# Antibody edits against a Paenibacillus acetyltransferase

The target was a GNAT family N-acetyltransferase from an unclassified Paenibacillus.

Target sequence: MVLCDDRPFAVESFASADTSILIGAEVDNQLIGFMSVRGGSVRRNHHNAYIVIGILRQYQGKGIGAGLFREMDVWARNTEIVRLELTVMTHNEPAVALYIKNGFEIEGTKRKSLVIDSKWVDEYYMSKILKKEKRTEDQILI

Starting antibody Fv, numbered sequentially along each chain: VH: EVQLQESGPSLVKPSQTLSLTCSVTGDSMTNGSWSWIRKFPGNKLEYMGYIFDDGDTQYHPSLKSRISITRDTSKNQYYLQLNSVTTEDTATYYCASFLPYVWGAGTTVTVSS VL: DIVLTQSPATLSVTPGDSVSLSCRASQSVFDALHWYQQKSHESPRLLIKYASQLDSGIPSRFSGSGSGTDFTLSINSVETEDFGMYFCQQIKKTPYTFGGGTKLEIK

Predicted structure:
Amino acid sequence: MVLCDDRPFAVESFASADTSILIGAEVDNQLIGFMSVRGGSVRRNHHNAYIVIGILRQYQGKGIGAGLFREMDVWARNTEIVRLELTVMTHNEPAVALYIKNGFEIEGTKRKSLVIDSKWVDEYYMSKILKKEKRTEDQILI
Amino acid sequence: EVQLQESGPSLVKPSQTLSLTCSVTGDSMTNGSWSWIRKFPGNKLEYMGYIFDDGDTQYHPSLKSRISITRDTSKNQYYLQLNSVTTEDTATYYCASFLPYVWGAGTTVTVSS
Amino acid sequence: DIVLTQSPATLSVTPGDSVSLSCRASQSVFDALHWYQQKSHESPRLLIKYASQLDSGIPSRFSGSGSGTDFTLSINSVETEDFGMYFCQQIKKTPYTFGGGTKLEIK
């Protein structure tokens, strides 16, 4: 169970993975946002985790997303996660701004990956590389 | 649909504070994030900083000690303050959307005695 | 900071010519690069998003190509309204830097 800075709240945890977590945000006893982090299940991708975030529309722009990311960052420092990644629709400017503000960088455009209202929609691949404690000039060996 | 317009003084003396206003029309500014960008003589463009939809800011590291970006959501305006200006701050200043698809008209500010 | 180097600094052409403008990044920006046009006494206008996506309302004589570190803006059959400054911008990593610009002028 992980508590959000804004308000304490428990939703659900993934019991089987040391690199996976679900973080919930609550305002006035209402769940208003969440972040799902799912780490890789094999040695070659255990350092990598995929993020899904959702915040109720009326609570956007109020720092909830920044709070979820802060809690995720604190948790992730105690894991083997080095890379966080997500995809986001290119026209979803509020979400893109939230990710950039929280240290994510654009790594490419996933062209025509969705159809919404009979129109093609592009997505961004975005990632954040976490700084870990100093290592003795090594590389990760596969 | 979204439009941006800068306003403020065209002349500022060295060591003073440059203060500019950006008026946003066509949408609520809390539906987006906004930036200040400047163009120096010689056509060099430099982003200065951003104000996000939740009010947080990020500044160019070279300006961090002298810049402030604030907003007033009731007026749908955001502001630039640049302290301790020198002649090297002479530029055309633009407000713009965050990933700057939409730019204001720009306002030229000269820093001179 | 990611440095963007545009070349040439100035390009003198006759209307009807086809031209290519270069932008080179100091490190890979993938396809996270925009192109802008700025005419005298006007604000910048977005032309190309993400290296190759033409913005709405931009004439099809403009096109963009490239990825990684080397990018090209092409204008097929330059028109008199196309003269002005052209800038590239990377949006991969803050601070979002701009190239030094290419001036397209009439010969």

Every structure described here, and every gain or loss, was estimated by computation rather than measured.

## Mutant 1

Heavy-chain Phe52Asn in CDR-H2 and light-chain Phe30Leu in CDR-L1 ranked worse than the starting design, which remained the current lead. Both edits removed aromatic rings, but neither antibody could be placed reliably on the target, so no lost contact could be identified.

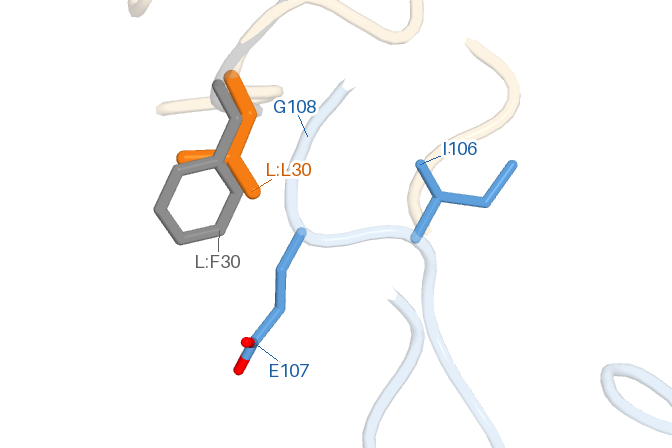
Light-chain Phe30Leu, with the old side chain in gray, the new in orange, and target Ile106, Glu107 and Gly108 in blue. These views use one predicted model apiece and draw its polar contacts as dashes; only those that persist from model to model count as bonds in the text.

## Mutant 2

Light-chain Gln53Asn in CDR-L2 and Lys92Leu in CDR-L3 were expected to reduce affinity. One shortened an amide side chain and the other exchanged a positive charge for a hydrophobic group. The binding geometry remained too uncertain to explain the result.

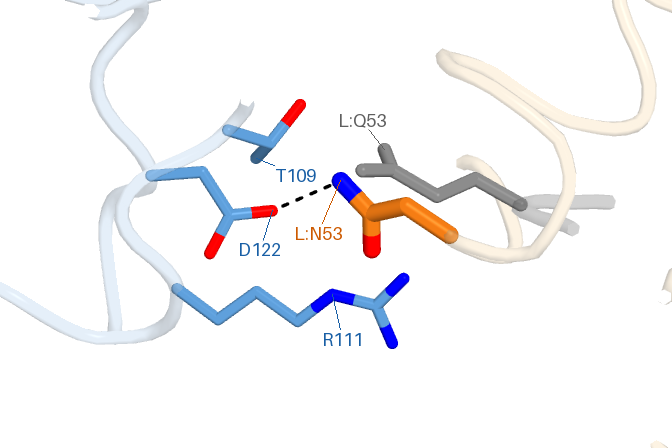
Light-chain Gln53Asn with target Thr109, Arg111 and Asp122.

## Mutant 3

With light-chain Phe30Ile in CDR-L1 and Tyr50Trp in CDR-L2, the antibody was less likely to bind, by the model. A branched chain replaced one ring and a bulkier indole replaced another, with no dependable contacts before or after.

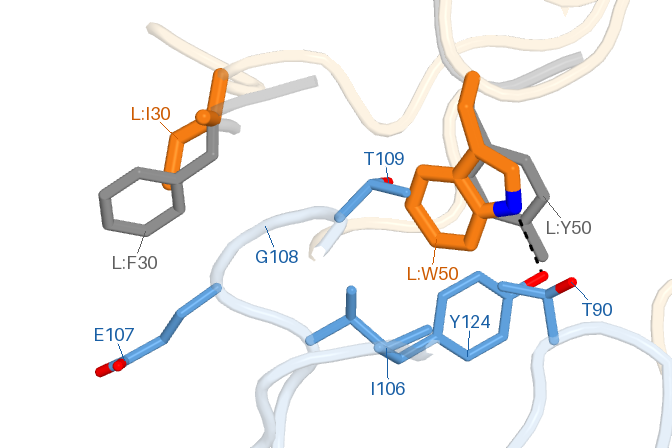
Light-chain Tyr50Trp and Phe30Ile with target residues including Thr90, Glu107 and Tyr124.

## Mutant 4

Heavy-chain Asn31Ser in CDR-H1, heavy-chain Asp53Pro and Gln58Tyr in CDR-H2, and light-chain Lys93Arg in CDR-L3 together ranked worse. Proline restricts a loop's backbone, but without a credible complex the decline could not be traced to this or any other edit.

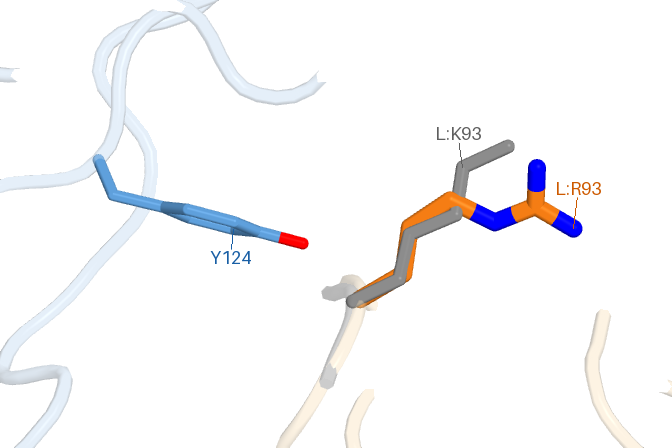
Light-chain Lys93Arg with target Tyr124, the old binder superimposed on the new pose.

## Mutant 5

Lower affinity was predicted for heavy-chain Leu99Pro and Tyr101Asp, both in CDR-H3. The loop lost a backbone NH and an aromatic ring and gained a negative charge. Its position against the target stayed unresolved.

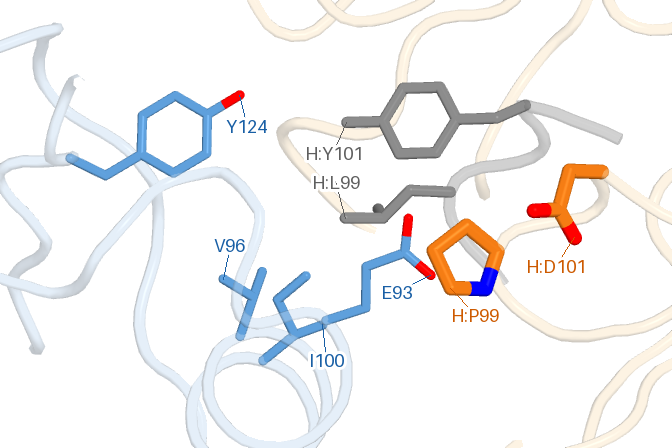
Heavy-chain Leu99Pro and Tyr101Asp with target Glu93, Val96, Ile100 and Tyr124.

## Mutant 6

Pairing heavy-chain Gln58Gly in CDR-H2 with light-chain Gln53Thr in CDR-L2 gave a worse ranking. Both glutamines gave way to smaller residues, and again there was no trustworthy interface from which to infer a cause.

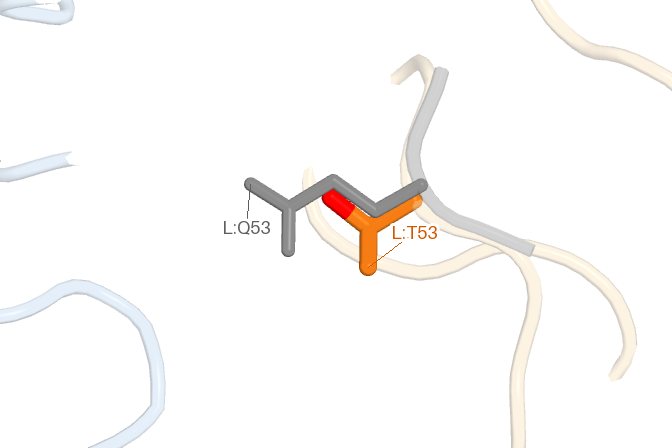
Light-chain Gln53Thr, the old binder superimposed on the new pose, with no target residue near enough to draw.

## Mutant 7

Heavy-chain Phe52Tyr in CDR-H2 and light-chain Lys93Asp in CDR-L3 made binding less likely, by the model. The added hydroxyl and reversed charge left the antibody's placement in doubt, and the starting design was still the current lead.

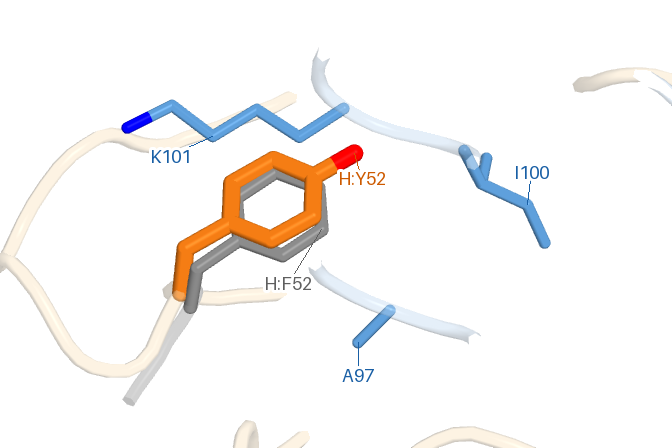
Heavy-chain Phe52Tyr with target Ala97, Ile100 and Lys101.

## Mutant 8

Heavy-chain Gly32Asn in CDR-H1 and light-chain Lys93Gly in CDR-L3 were expected to enhance affinity, and this mutant became the current lead.

The complex could now be modelled with confidence. Heavy-chain Asn32 rested against Pro94 in a target helix, whereas light-chain Gly93 made no consistent contact. Asparagine may have supplied packing surface that glycine lacked, and removing the lysine may have let CDR-L3 settle differently, but their contributions could not be separated.

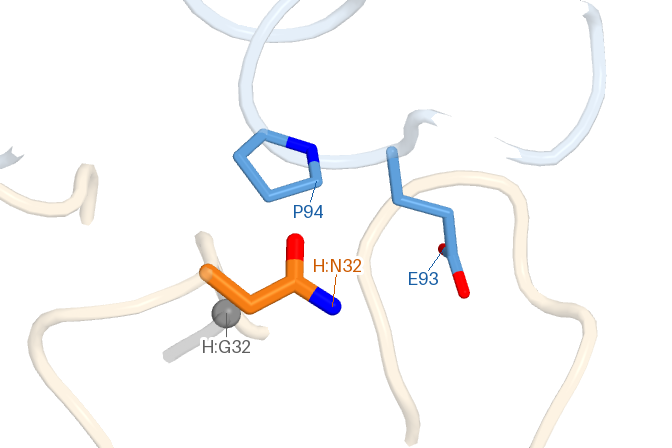
Heavy-chain Gly32Asn with target Glu93 and Pro94.

## Mutant 9

Heavy-chain Ser33Ala in CDR-H1 was combined with light-chain Phe30Tyr and Ala32Val in CDR-L1 and Lys92Arg in CDR-L3. The mutant ranked better, and all four edits passed into the current lead.

Light-chain Ala32 had touched only target Ile106, while the larger valine also reached Gly108 and Tyr124, suggesting a closer fit against the target's strands. The other sites kept their contacts. Heavy-chain Ala33 grazed target Ala97, light-chain Tyr30 lay against target Glu107, and light-chain Arg92 retained a salt bridge to target Glu105 and a backbone hydrogen bond with Ile106.

Elsewhere, heavy-chain Phe98 gained packing against target Val96, and light-chain Asp31 exchanged contact with target Gly108 for a salt bridge to Arg111. The valine was thus a plausible contributor, though not an isolated one.

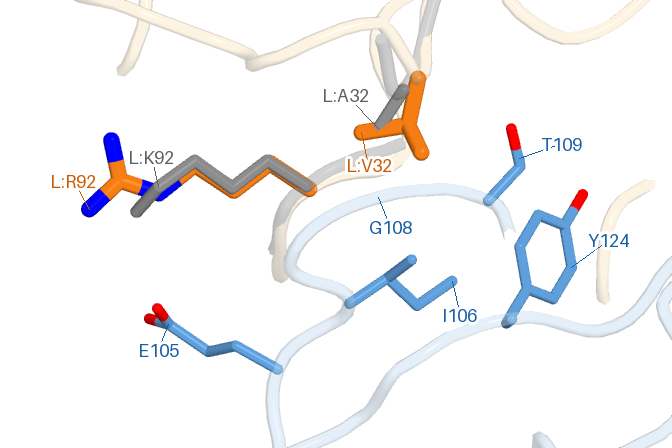
Light-chain Lys92Arg and Ala32Val with target Glu105, Ile106, Gly108, Thr109 and Tyr124.

## Mutant 10

Heavy-chain Asp54Leu in CDR-H2 and light-chain Asp31Lys in CDR-L1 were expected to reduce affinity sharply, and the complex was no longer well defined.

Heavy-chain Asp54 had formed a salt bridge with target Lys101. Light-chain Asp31 had formed another with target Arg111 and hydrogen-bonded to Thr109. Leucine cannot pair with a charge, and lysine would probably be repelled by the arginine, so lost charge complementarity was a likely cause.

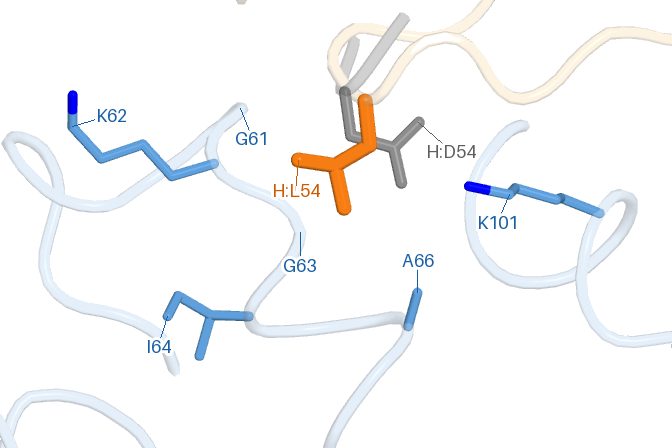
Heavy-chain Asp54Leu, overlaid on the earlier design's pose, with target residues including Gly61, Ala66 and Lys101.

## Mutant 11

The mutant carrying heavy-chain Asp53Leu in CDR-H2 and Phe98Val in CDR-H3 ranked far worse and sat differently on the target.

Heavy-chain Phe98 had covered target Val96, Ala97 and Ile100 while its backbone hydrogen-bonded to Glu93; valine merely brushed Ile100. Heavy-chain Asp53 had touched target Gly61, whereas leucine met Ala66, Lys101 and Asn102 and made a backbone hydrogen bond with Lys101. These new contacts apparently did not compensate for uncovering the helix's hydrophobic face, although either edit could have driven the shift.

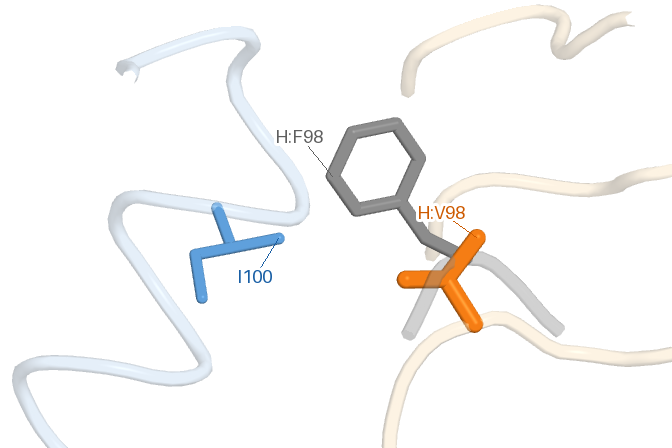
Heavy-chain Phe98Val with target Ile100, the old binder superimposed on the new pose.

## Mutant 12

Heavy-chain Ser97Phe in CDR-H3 and light-chain Tyr30Arg in CDR-L1 left the antibody much less likely to bind, by the model, and without a reliable placement.

Heavy-chain Ser97 had hydrogen-bonded to target Glu93, and light-chain Tyr30 had leaned on target Glu107. Phenylalanine has no hydroxyl to offer the carboxylate and may also have crowded the site. The arginine's part was unclear.

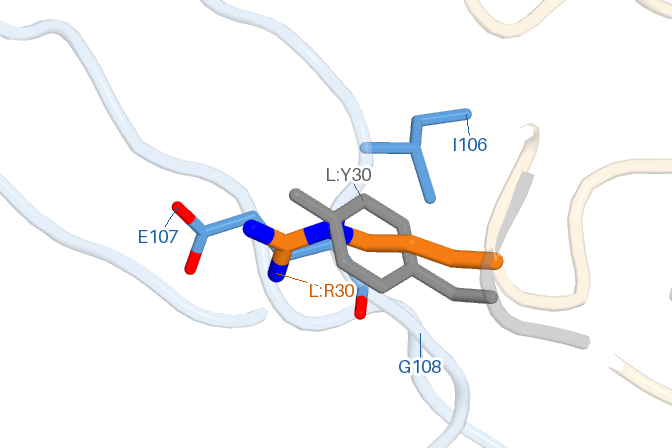
Light-chain Tyr30Arg, overlaid on the earlier design's pose, with target Ile106, Glu107 and Gly108.

## Mutant 13

Heavy-chain Phe52Trp and Ser97His, together with light-chain Lys49Leu in the framework and Arg92Ala in CDR-L3, ranked far worse. No convincing complex emerged.

In the current lead, heavy-chain Phe52 lay against target Ala97 and Lys101, and heavy-chain Ser97 hydrogen-bonded to target Glu93. Light-chain Lys49 hydrogen-bonded to target His91, and light-chain Arg92 paired with target Glu105. Extra bulk at the first two sites and lost polar groups at the others could each have contributed.

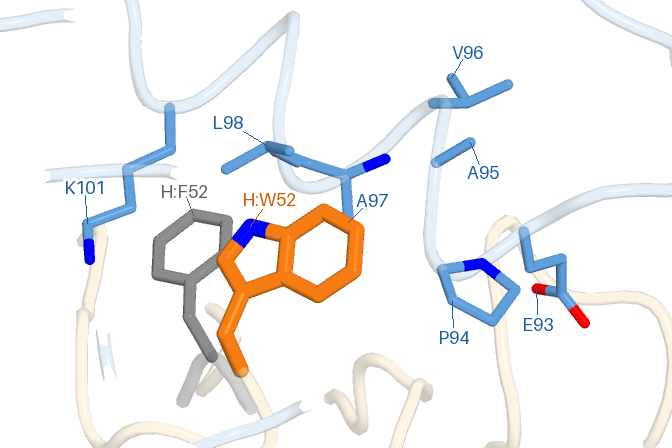
Heavy-chain Phe52Trp, overlaid on the earlier design's pose, with target residues including Pro94, Ala97 and Lys101.

## Mutant 14

Two CDR-H3 edits, heavy-chain Ser97Thr and Leu99Phe, were expected to reduce affinity.

Despite keeping a hydroxyl, threonine lost the serine's hydrogen bond to target Glu93. Phenylalanine still packed against that glutamate and reached target Val96, but lacked the leucine's backbone hydrogen bond to Glu93. Neighbouring heavy-chain Phe98 lost both its bond to target Glu93 and its contact with Val96, and heavy-chain Asn32 left target Pro94. The larger residues seemed to have disturbed a loop closely fitted around the glutamate.

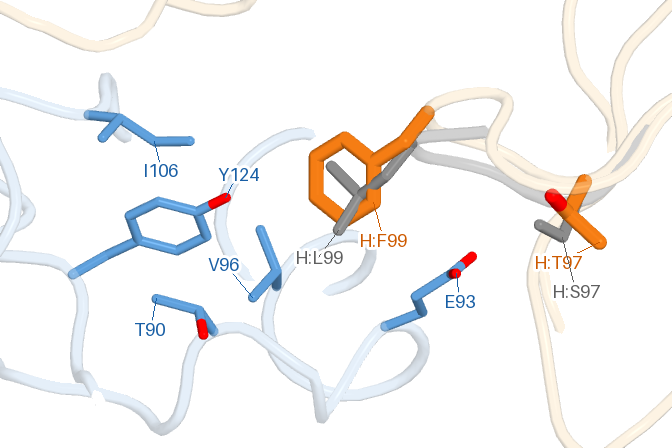
Heavy-chain Leu99Phe and Ser97Thr with target residues including Glu93, Val96 and Tyr124.

## Mutant 15

For light-chain Tyr30Lys in CDR-L1 and Tyr50Leu in CDR-L2, the predicted loss of affinity was large.

Lysine preserved the packing against target Glu107. Light-chain Tyr50, however, had hydrogen-bonded to target Thr90 and Asp122 and, through its backbone, to Arg111. Leucine kept only packing against target Thr90, Thr109 and Tyr124. Light-chain Val32 and Ile91 also lost contact with target Tyr124, and light-chain Arg92 lost its backbone bond with target Ile106. The contacts pointed to Tyr50Leu as the likelier cause, without excluding the lysine.

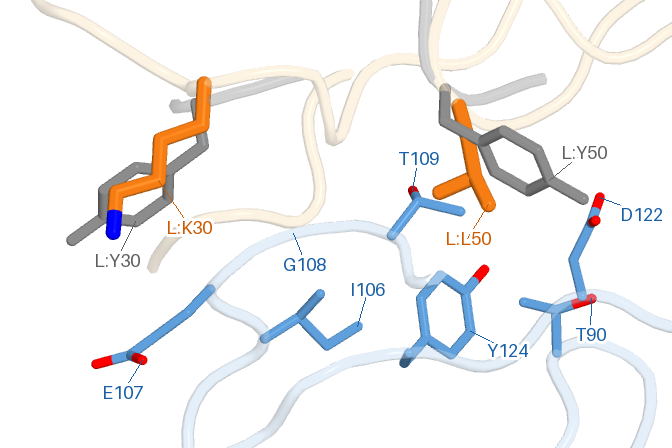
Light-chain Tyr50Leu and Tyr30Lys with target residues including Thr90, Glu107, Asp122 and Tyr124.

## Mutant 16

Heavy-chain Phe52Leu and Phe98Tyr with light-chain Tyr30Asn and Arg92Met made binding far less likely, by the model, and left the orientation uncertain.

The edits removed rings that had rested on target Ala97, Lys101 and Glu107, along with the charge that had paired with target Glu105. They also added a hydroxyl to the ring facing target Val96 and Ile100, where burying a polar group could be costly. No single cause could be distinguished.

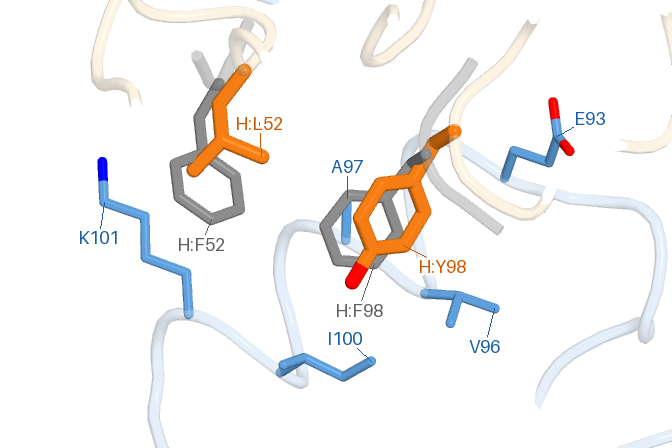
Heavy-chain Phe98Tyr and Phe52Leu with target Glu93, Val96, Ala97, Ile100 and Lys101.

## Mutant 17

Light-chain Tyr30Thr in CDR-L1 and Ser52Asp in CDR-L2 were expected to enhance affinity, and both entered the current lead.

Threonine kept the packing against target Glu107 and added a hydrogen bond to its backbone, so that contact did not require a ring. Aspartate turned the serine's hydrogen bond with target Arg111 into a salt bridge. Light-chain Arg92 gained packing against target Glu107 and lost its backbone-to-backbone bond with Ile106, although its side chain hydrogen-bonded to that residue's backbone. Better polar pairing at either edited site could explain the gain.

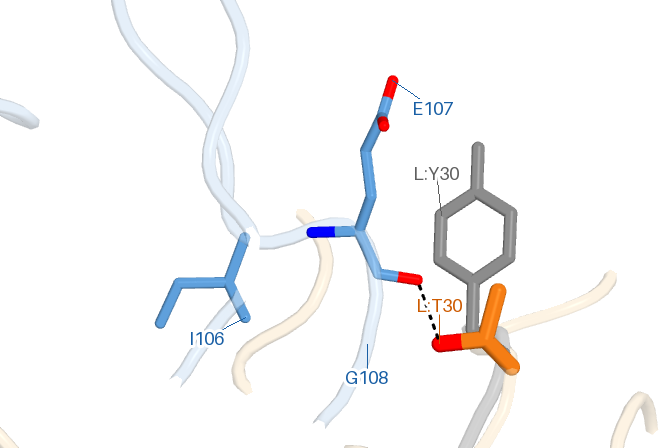
Light-chain Tyr30Thr with target Ile106, Glu107 and Gly108.

## The resulting design and the target's preferences

Mutant 17 was the best design overall, ranking far better than the start, with a confidently predicted interface. It carried heavy-chain Gly32Asn and Ser33Ala and light-chain Phe30Thr, Ala32Val, Ser52Asp, Lys92Arg and Lys93Gly.

Final sequence: VH: EVQLQESGPSLVKPSQTLSLTCSVTGDSMTNNAWSWIRKFPGNKLEYMGYIFDDGDTQYHPSLKSRISITRDTSKNQYYLQLNSVTTEDTATYYCASFLPYVWGAGTTVTVSS VL: DIVLTQSPATLSVTPGDSVSLSCRASQSVTDVLHWYQQKSHESPRLLIKYADQLDSGIPSRFSGSGSGTDFTLSINSVETEDFGMYFCQQIRGTPYTFGGGTKLEIK

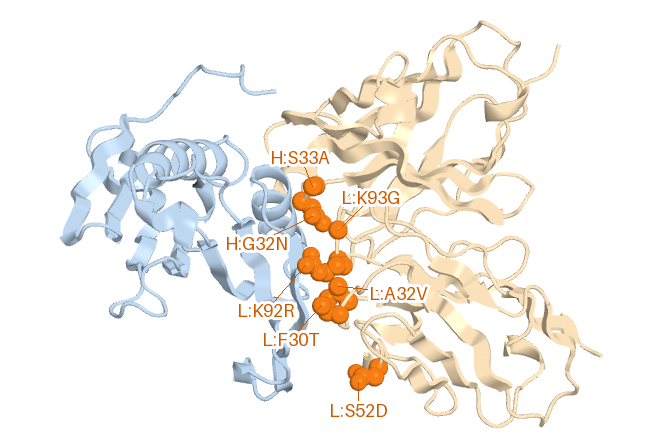
The whole final complex, with the target in pale blue, the binder in pale orange and side chains that differ from the start as orange spheres.

Because every mutant combined edits, the preferences of individual positions remained inferences. On the heavy chain, the predictions favored hydrogen-bond donors around target Glu93: the side chains of Asn32 and the small Ser97, and the backbone of Phe98, Leu99 and Tyr101. They favored phenylalanine at heavy-chain positions 52 and 98, against the helix bearing target Val96, Ala97 and Ile100, and aspartate at heavy-chain positions 54 and 56, opposite target Lys101.

On the light chain, they favored acidic residues at positions 31 and 52 beside target Arg111, and a basic residue at 92 facing target Glu105. Light-chain Val32 and Ile91 supplied aliphatic packing against target Ile106 and Tyr124. Hydroxyl-bearing residues suited the remaining sites, with light-chain Thr30 reaching the backbone of target Glu107 and light-chain Tyr50 reaching target Thr90 and Asp122.

The predictions disfavored combinations that removed or reversed the paired charges, enlarged heavy-chain Ser97, or replaced heavy-chain Phe52, heavy-chain Phe98 or light-chain Tyr50. Extra hydrophobic contact was favored only where the surrounding hydrogen bonds and salt bridges survived.